The starting design was a 125-residue nanobody aimed at a DUF2513 domain-containing protein from Chloroflexota. All structures and binding effects described here were computed, and none was measured.

Target sequence: MKRYMALILEILRFTERQCGDEHMIQPPEIDGYTPRQVHYHVGLCGEAGYLHVQASSKRGEFFIQSLTWQGHEELDKHRNGARS

Starting nanobody: EVQLQASGGGFVQPGGSLRLSCAASGYTDGIALMGWFRQAPGKEREFVSAINMRDGSRTYYADSVKGRFTISRDNSKNTVYLQMNSLRAEDTATYYCAPSLISIIDFSASWYDYWGQGTQVTVSS

Co-folded model of the target and the binder:
């Protein structure tokens, strides 16, 4: 399955917005990508150290817990460098 | 900073047509959706239409406007249009365009970050 950096970034942005207290967040439905693609990329985010992820293979469910320090740094690289 | 300029509003009779434009300038990398929202006095801002900026053929409409409004974009990806046909009095509102960096299908206004100047659409009763 192909890696899409745009999808990685959308998953990280979603997590930043949804990340509050210690809630387990379901992976989002992202327009233009299948649920299988999103699931694969959540896994890649975990492997890259961008997200804390909890998986349940028994039910096929994956939960996003939070951004890591590295995940925040990756988002910061892709923010607008100009002053808002 | 992204700047959005909505234009093309005006006064029109019921059954008439208007074409709104939304020009985005500044830093536009990472815009995933462009959305049109509208707000009538005393009401919450409501979703009207959205277009996926990666694939301009993927378009979405609120049920209240489906079949009457058409969203599109130019090839530069910096301007989005809303063609409004068969206008009704209930379409009277200030229309806003706004970007989202996340292509979330529920189209809630909470996913859209920057709200530019709106353009007034008034359909005479």
């Amino acid at each position: 399955m192909k890696r899409y950096m745009a999808l990685i970034l959308e998953i990280l942005r979603f997590t930043e917005r949804q990340c509050g207290d210690e809630h387990m967040i379901q992976p989002p439905e992202i327009d233009g990508y299948t649920p299988r693609q999103v699931h694969y990329h959540v896994g890649l985010c975990g492997e890259a150290g961008y997200l804390h992820v909890q998986a349940s293979s028994k039910r096929g469910e994956f939960f996003i817990q939070s951004l890591t320090w590295q995940g925040h740094e990756e988002l910061d690289k892709h923010r607008n460098g100009a002053r808002s | 900073e992204v700047q959005l300029q909505a234009s093309g509003g005006g006064f029109v009779q019921p059954g008439g047509s208007l074409r709104l434009s939304c020009a985005a300038s500044g830093y536009t990398d990472g815009i995933a959706l462009m959305g049109w929202f509208r707000q009538a006095p005393g009401k919450e801002r409501e979703f009207v239409s959205a277009i996926n900026m990666r694939d301009g053929s993927r378009t979405y409409y609120a049920d209240s406007v489906k079949g009457r409004f058409t969203i599109s974009r130019d090839n530069s990806k910096n301007t989005v249009y809303l063609q409004m046909n068969s206008l009704r009095a209930e379409d009277t509102a200030t229309y806003y365009c706004a970007p989202s960096l996340i292509s979330i299908i529920d189209f809630s206004a909470s996913w859209y970050d920057y709200w530019g100047q709106g353009t007034q659409v008034t359909v005479s009763s």

Residues are numbered sequentially along each chain, not by an antibody scheme. The nanobody's CDR3 lay against a target helix bearing Glu10, Arg13, Phe14, Arg17 and Gln18, and reached the target loop running from Pro28 to Tyr33. CDR2 and framework residue Tyr60 met that same loop around Asp31, while CDR1 touched the target's Asn80. Each variant was built on the best design so far, called the template.

## Variant 1: Arg58Leu/Ser103Leu/Tyr112Trp

In CDR2, Arg58 formed a salt bridge with the target's Asp31 and packed against it and Gly32. In CDR3, Ser103 hydrogen-bonded to the target's Glu10 and Asp31, while Tyr112 only grazed its Arg17. The three swaps yielded a binder predicted to grip less firmly than the template.

No reliable pose emerged. Leucine can supply neither a charge nor a hydroxyl, so lost polar contacts are a plausible cause, though no single swap can be blamed.

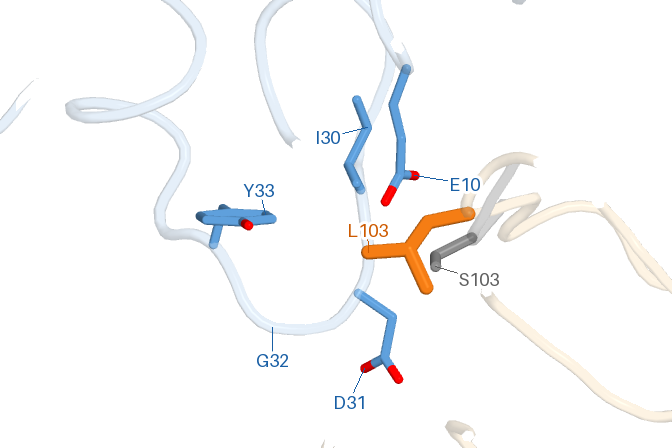
Ser103Leu overlaid on the template's pose near target Glu10 and Asp31, with the old side chain gray, the new one orange and target residues blue. Only one of the repeated predictions is pictured each time, with dashes for its possible hydrogen bonds; the description keeps to bonds found in a majority of the models.

## Variant 2: Gly30Arg/Arg54Ser

Gly30 in CDR1 brushed the target's Arg13. Arg54 in CDR2 made a salt bridge with the target's Glu10 and hydrogen bonds to its Tyr33 and the Asp31 backbone. With both swapped, the predicted association was disfavored relative to the template.

The complex could not be modelled with confidence. Serine is probably too short to link helix and loop as Arg54 did, and the new Arg30 may also have been repelled by the target's Arg13.

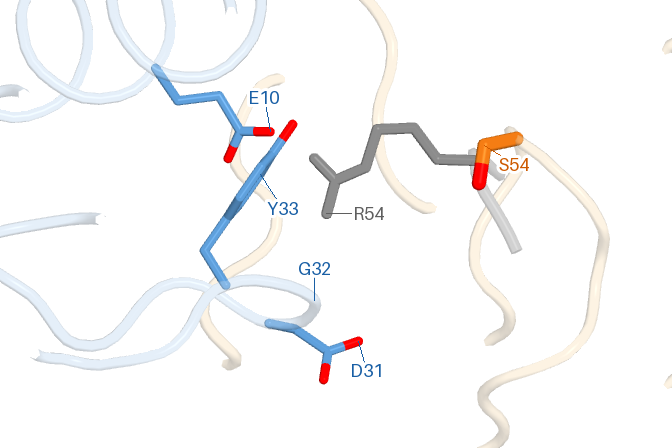
Arg54Ser overlaid on the template's pose, with target Glu10, Asp31 and Tyr33.

## Variant 3: Ile102His/Ser103Val

Ile102 in CDR3 rested on the target's Arg13, Phe14 and Arg17, next to Ser103 and its hydrogen bonds. Introduced into the template, these swaps produced a predicted loss in binding.

The pose was again uncertain. Histidine brings polarity to a largely hydrophobic contact, and valine removes the hydroxyl that could bond to the target's Glu10. Either might have mattered.

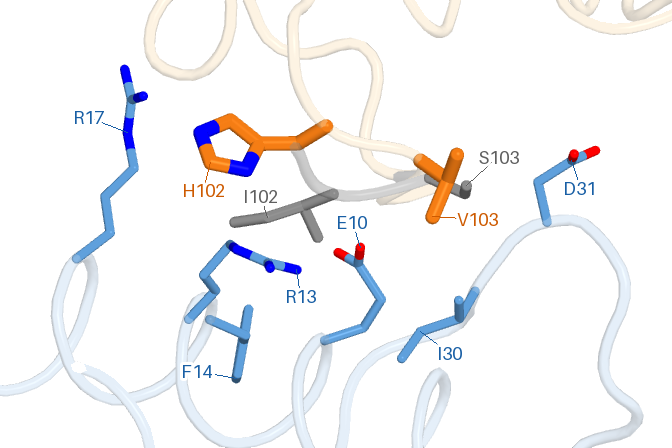
Ile102His and Ser103Val beside target Glu10, Arg13, Phe14, Arg17 and Asp31.

## Variant 4: Ile105Tyr

Ile105 in CDR3 lay against Glu29 and Asp31 of the target loop. With tyrosine there, predicted binding went down.

There was no dependable pose to inspect, but a long, rigid ring may fit this stretch of loop less well than a compact aliphatic side chain.

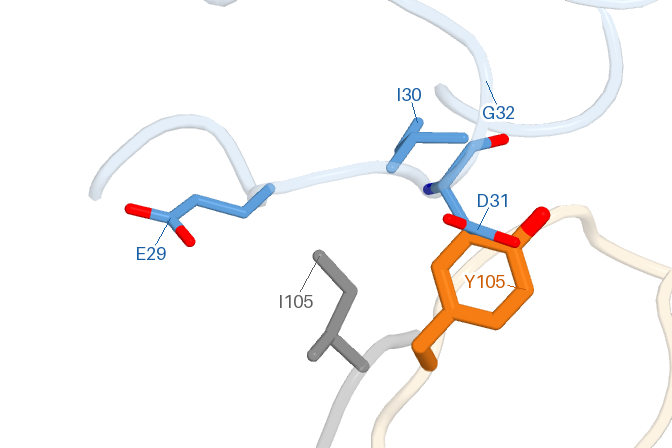
Ile105Tyr overlaid on the template's pose, beside target Glu29, Ile30 and Asp31.

## Variant 5: Arg58Gln

This swap changed only Arg58, the salt-bridge partner of the target's Asp31. The resulting binder was expected to bind less avidly than the template.

Its placement on the target was unresolved. Glutamine can still form hydrogen bonds but is shorter and neutral, which suggests that arginine's charge or reach mattered here.

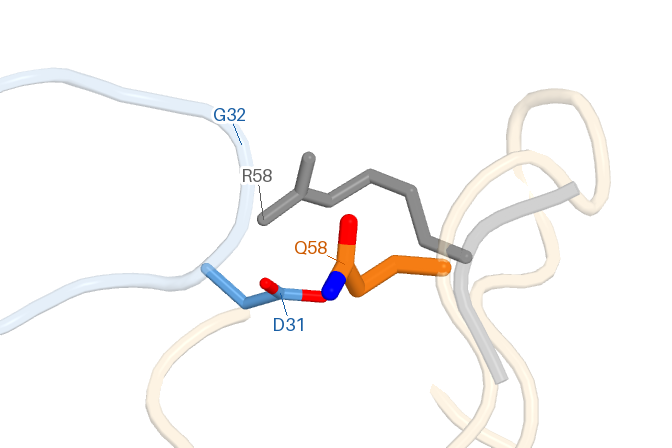
Arg58Gln overlaid on the template's pose, with target Asp31 and Gly32.

## Variant 6: Tyr27Phe/Ser110Lys

Tyr27 in CDR1 leaned on the target's Asn80, and Ser110 in CDR3 used its backbone to hydrogen-bond to the target's Arg17. The variant's predicted affinity increased, and it became the template.

Phe27 had no lasting target contact, and Lys110 kept the backbone bond. Elsewhere, the binder's Leu33 and Asn52 settled against the target's Asp31, and Ile105 gained a backbone hydrogen bond with Glu29, while Arg54 and Ser103 gave up some contact with the target loop. The benefit may have come from this reseating, since the swapped residues' own contacts do not explain it.

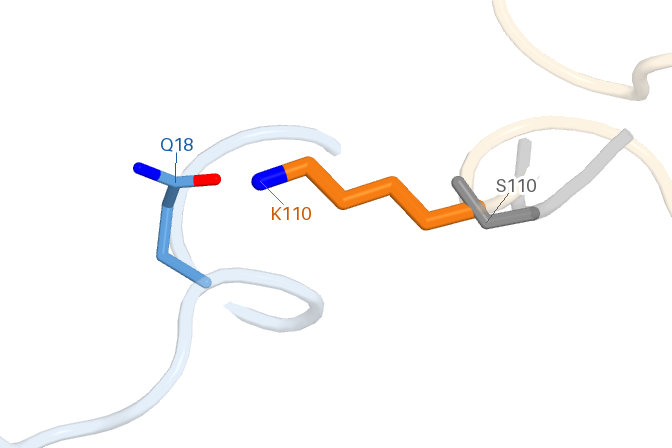
Ser110Lys beside target Gln18.

## Variant 7: Thr28Tyr

Thr28 in CDR1 had no consistent contact with the target. Swapping it for tyrosine yielded a binder predicted to grip about as firmly as the template, which was retained.

The tyrosine found no steady partner either, so its extra surface apparently went unused.

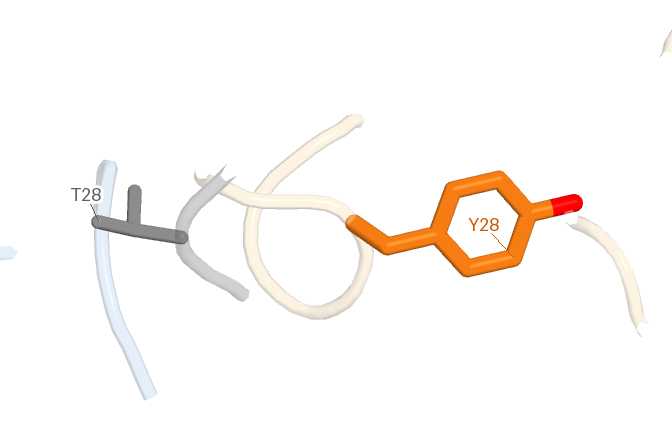
Thr28Tyr with the template overlaid on the variant's pose, and no target residue close enough to draw.

## Variant 8: Asn52Gly/Ser103Arg/Ile105Leu

Asn52 in CDR2 hydrogen-bonded to the target's Asp31. Ser103 made backbone bonds to the target's Glu10 and Asp31, and Ile105 lay along its Glu29 and Asp31. For the triple variant, computed association was less favorable than for the template.

Arg103 kept the backbone bonds and added a salt bridge to Asp31, and Leu105 extended to the target's Ile30, but Gly52 hardly reached Asp31. Losing the asparagine or accommodating a bulky arginine may have outweighed the new contacts.

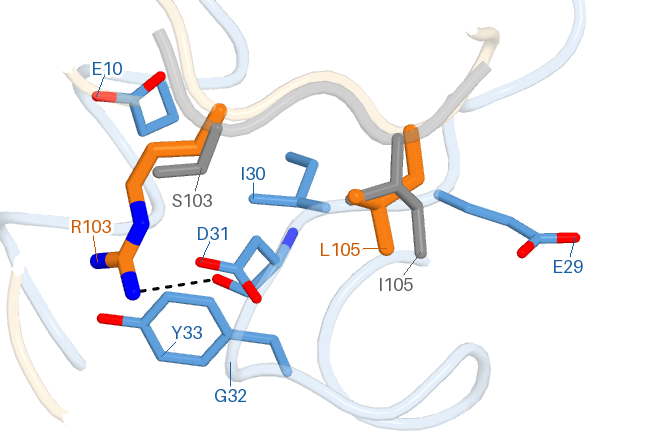
Ser103Arg and Ile105Leu among target Glu10, Glu29, Ile30 and Asp31.

## Variant 9: Asn52Leu

Here Asn52, which both packed against and hydrogen-bonded to the target's Asp31, was changed alone. Introduced into the template, leucine produced a large predicted loss in binding.

No trustworthy pose was found. Leucine is close to asparagine in size, so the likely problem was a nonpolar group shielding a carboxylate without offering it a hydrogen bond.

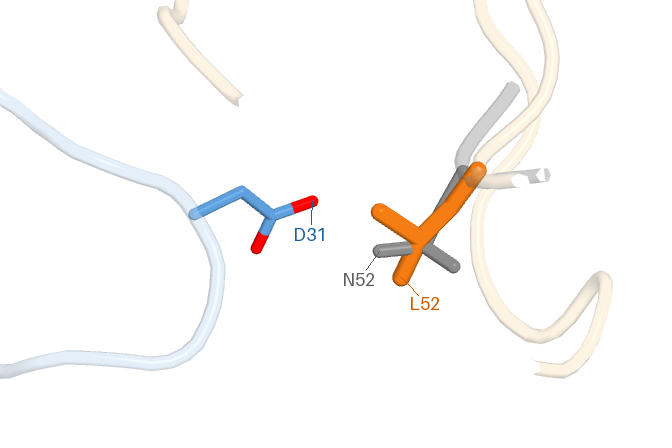
Asn52Leu next to target Asp31.

## Variant 10: Ile102Phe/Ile104Val/Ile105Leu

In the template's CDR3, Ile102 packed only on the target's Arg13. Ile104 touched the target's Phe14, Pro28 and Ile30, and Ile105 touched its Glu29 and Asp31. With all three swapped, predicted binding went up, and this variant became the template.

Phe102 spread across Arg13, Phe14 and Arg17, Val104 stayed on Phe14 and Pro28, and Leu105 took over the contact with Ile30. The binder's Leu101 gained a backbone bond to Arg13, although Asn52 slipped from Asp31. An aromatic ring suits a surface of phenylalanine and flat arginine groups, but the credit belongs to the trio, especially as Leu105 had also appeared in the unsuccessful variant 8.

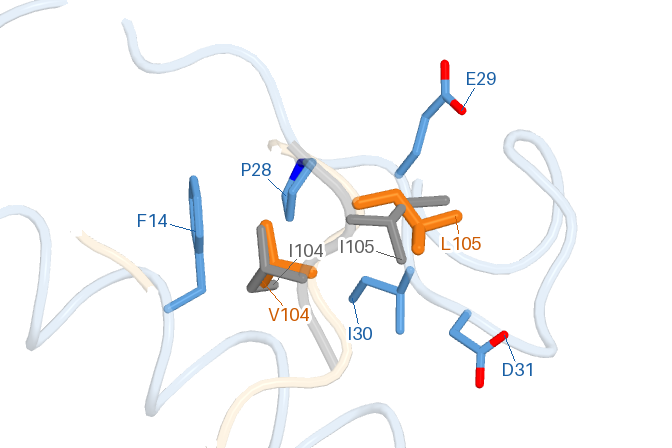
Ile104Val and Ile105Leu against target Phe14, Pro28, Glu29, Ile30 and Asp31.

## Variant 11: Arg58Tyr/Trp111Gln

Arg58 still paired with the target's Asp31, while Trp111 in CDR3 covered the target's Phe14, Arg17 and Gln18. The binder with both swaps was expected to bind far less avidly than the template.

Tyr58 scarcely touched Asp31, and Gln111 made only a backbone bond to Arg17. The binder's Leu101, Phe102 and Lys110 also lost contacts with the helix, though Asn52 regained Asp31. Giving up both a salt bridge and a broad aromatic contact probably loosened both sides of the interface.

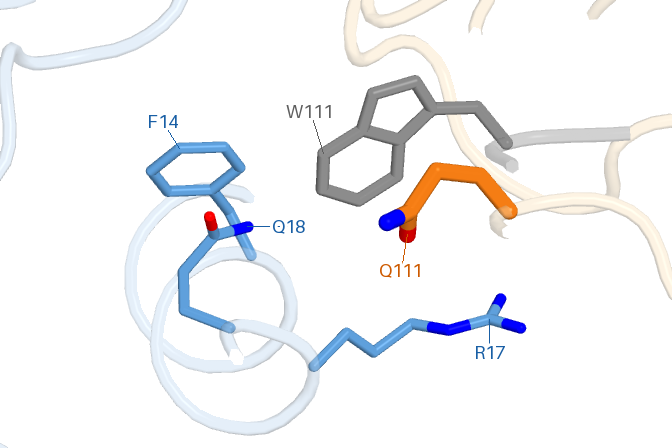
Trp111Gln facing target Phe14, Arg17 and Gln18.

## Variant 12: Phe102Ile/Lys110Asp

Phe102 spanned the target's Arg13, Phe14 and Arg17. Lys110 bonded to the target's Arg17 through its backbone and, in this template, also to Gln18. The variant's predicted affinity decreased sharply.

Ile102 reached only Arg13, the binder's Leu101 lost its backbone bond, and Asp110 missed Gln18. Aspartate might seem a natural partner for Arg17, yet no salt bridge formed. The result fits a preference for the ring at 102, though the two swaps cannot be separated.

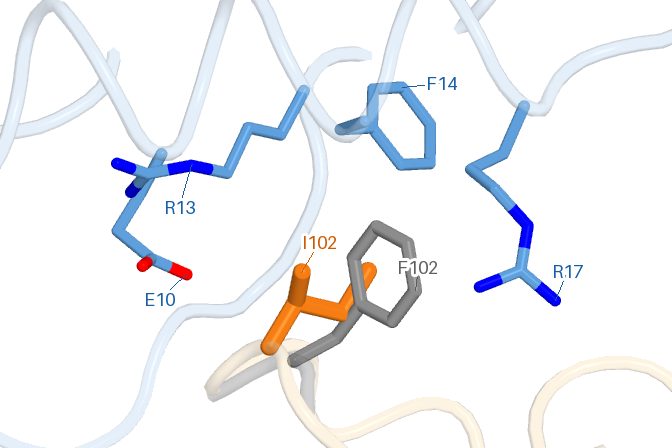
Phe102Ile beside target Arg13, Phe14 and Arg17.

## Variant 13: Leu105Tyr

Leu105 lay along the target's Glu29, Ile30 and Asp31, with a backbone bond to Glu29. Tyrosine yielded a binder predicted to grip far less firmly than the template.

As in variant 4, no convincing pose emerged. Tyrosine had now fared worse than both isoleucine and leucine, strengthening the inference that its bulk or shape suits this position poorly.

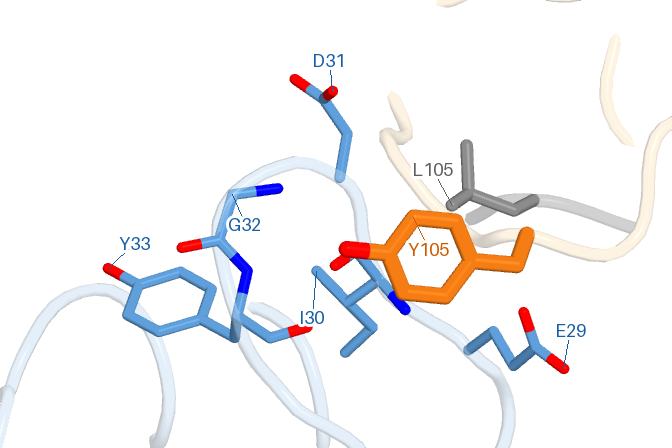
Leu105Tyr overlaid on the template's pose, beside target Glu29, Ile30 and Asp31.

## Variant 14: Asn52Glu

In this template, Asn52 made only glancing contact with the target's Asp31. For the binder carrying glutamate, predicted association was strongly disfavored relative to the template.

The binder could not be placed reliably, perhaps because the two carboxylates repelled each other. Together with the leucine and glycine variants, this suggests that a small, neutral hydrogen-bond donor suits the position.

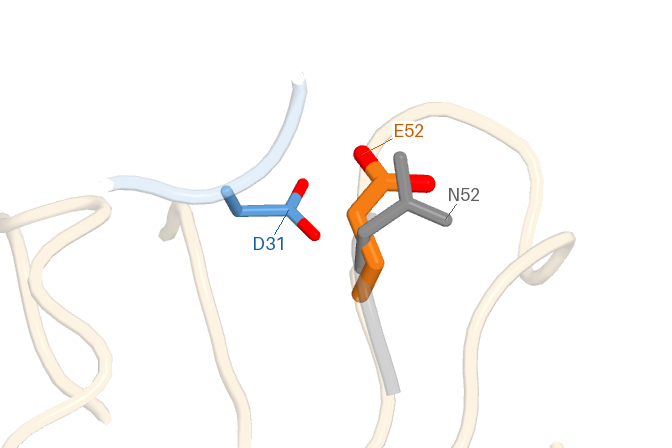
Asn52Glu next to target Asp31.

## Variant 15: Leu33Arg

The binder's Leu33, in CDR1, packed against the target's Asp31. Introduced into the template, arginine produced a predicted gain in binding and was carried forward.

A salt bridge would be the obvious explanation, but Arg33 made no steady target contact. Instead the pose shifted, bringing the binder's Thr28 to the target's Asn80 and its Asp29 to the target's His78. Leu101, Leu105 and Lys110 in CDR3 each gave up a contact. The benefit seems to have been indirect, perhaps through this new CDR1 foothold.

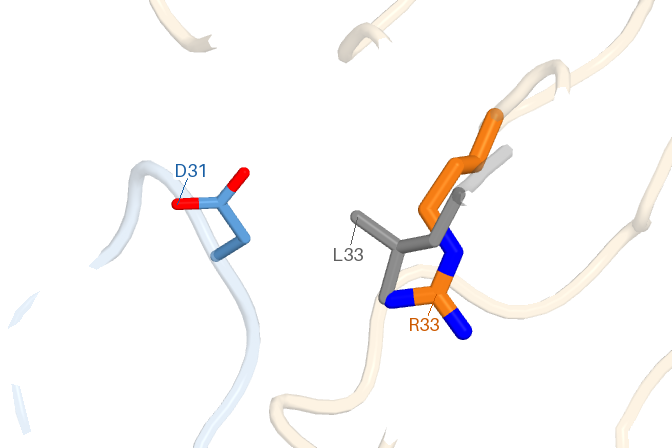
Leu33Arg near target Asp31.

## Variant 16: Asp113Leu

Asp113 in CDR3 formed a salt bridge with the target's Arg17. With leucine in its place, predicted binding fell steeply.

No well-defined pose remained. Leucine cannot balance the arginine's charge, so this ion pair probably helped hold CDR3 on the helix.

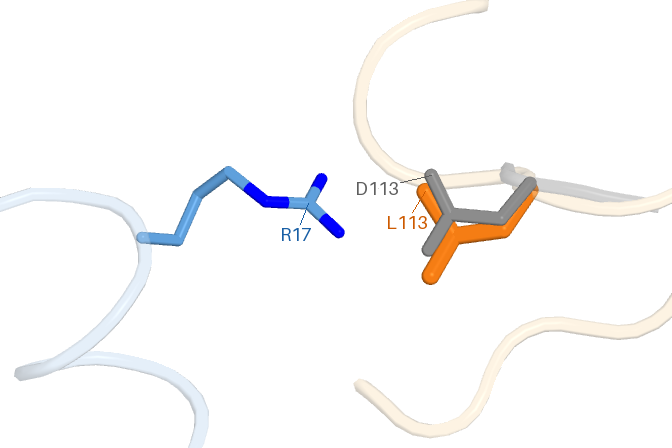
Asp113Leu overlaid on the template's pose, with target Arg17.

## What this target wants

The best design overall was variant 15, carrying Tyr27Phe/Leu33Arg/Ile102Phe/Ile104Val/Ile105Leu/Ser110Lys. It was predicted to bind far better than the starting nanobody, with a confidently modelled interface.

Final nanobody: EVQLQASGGGFVQPGGSLRLSCAASGFTDGIARMGWFRQAPGKEREFVSAINMRDGSRTYYADSVKGRFTISRDNSKNTVYLQMNSLRAEDTATYYCAPSLFSVLDFSAKWYDYWGQGTQVTVSS

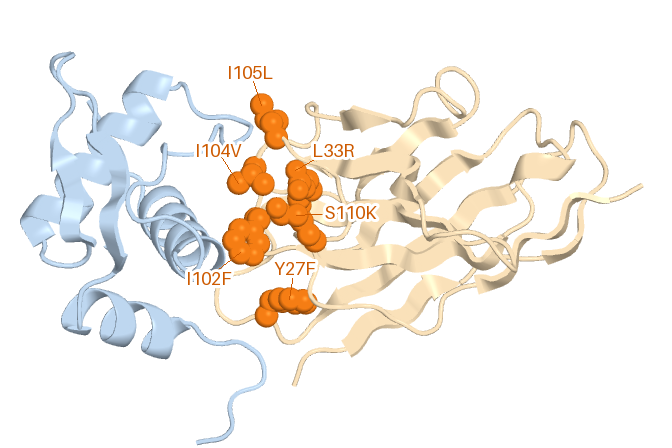
The final complex, with the target pale blue, the binder pale orange and side chains that differ from the start shown as orange spheres.

The predictions favor polar partners for the target's acidic residues. Its Asp31 was held by the binder's Asn52, Arg58, Tyr60 and the Ser103 backbone, and its Glu10 by Arg54 and Ser103. Single swaps support asparagine at 52 and arginine at 58, whereas Arg54 and Ser103 were changed only alongside other residues.

Around the target's Phe14, the predictions favor aromatic side chains at binder positions 102 and 111, with valine at 104, although this evidence also comes from combined swaps. Position 105 appears to need an aliphatic residue such as leucine against the target loop, and position 113 an acid to pair with the target's Arg17. The favored design also had arginine at 33, with a pose in which the binder's Thr28 and Asp29 engaged the target's His78 to Asn80 and Asp29 formed a salt bridge with Arg13.

The predictions argue against leucine or glutamate at binder position 52, tyrosine at 105, and removing the charge at 58 or 113. They favor keeping those polar anchors while refining the hydrophobic fit of CDR3.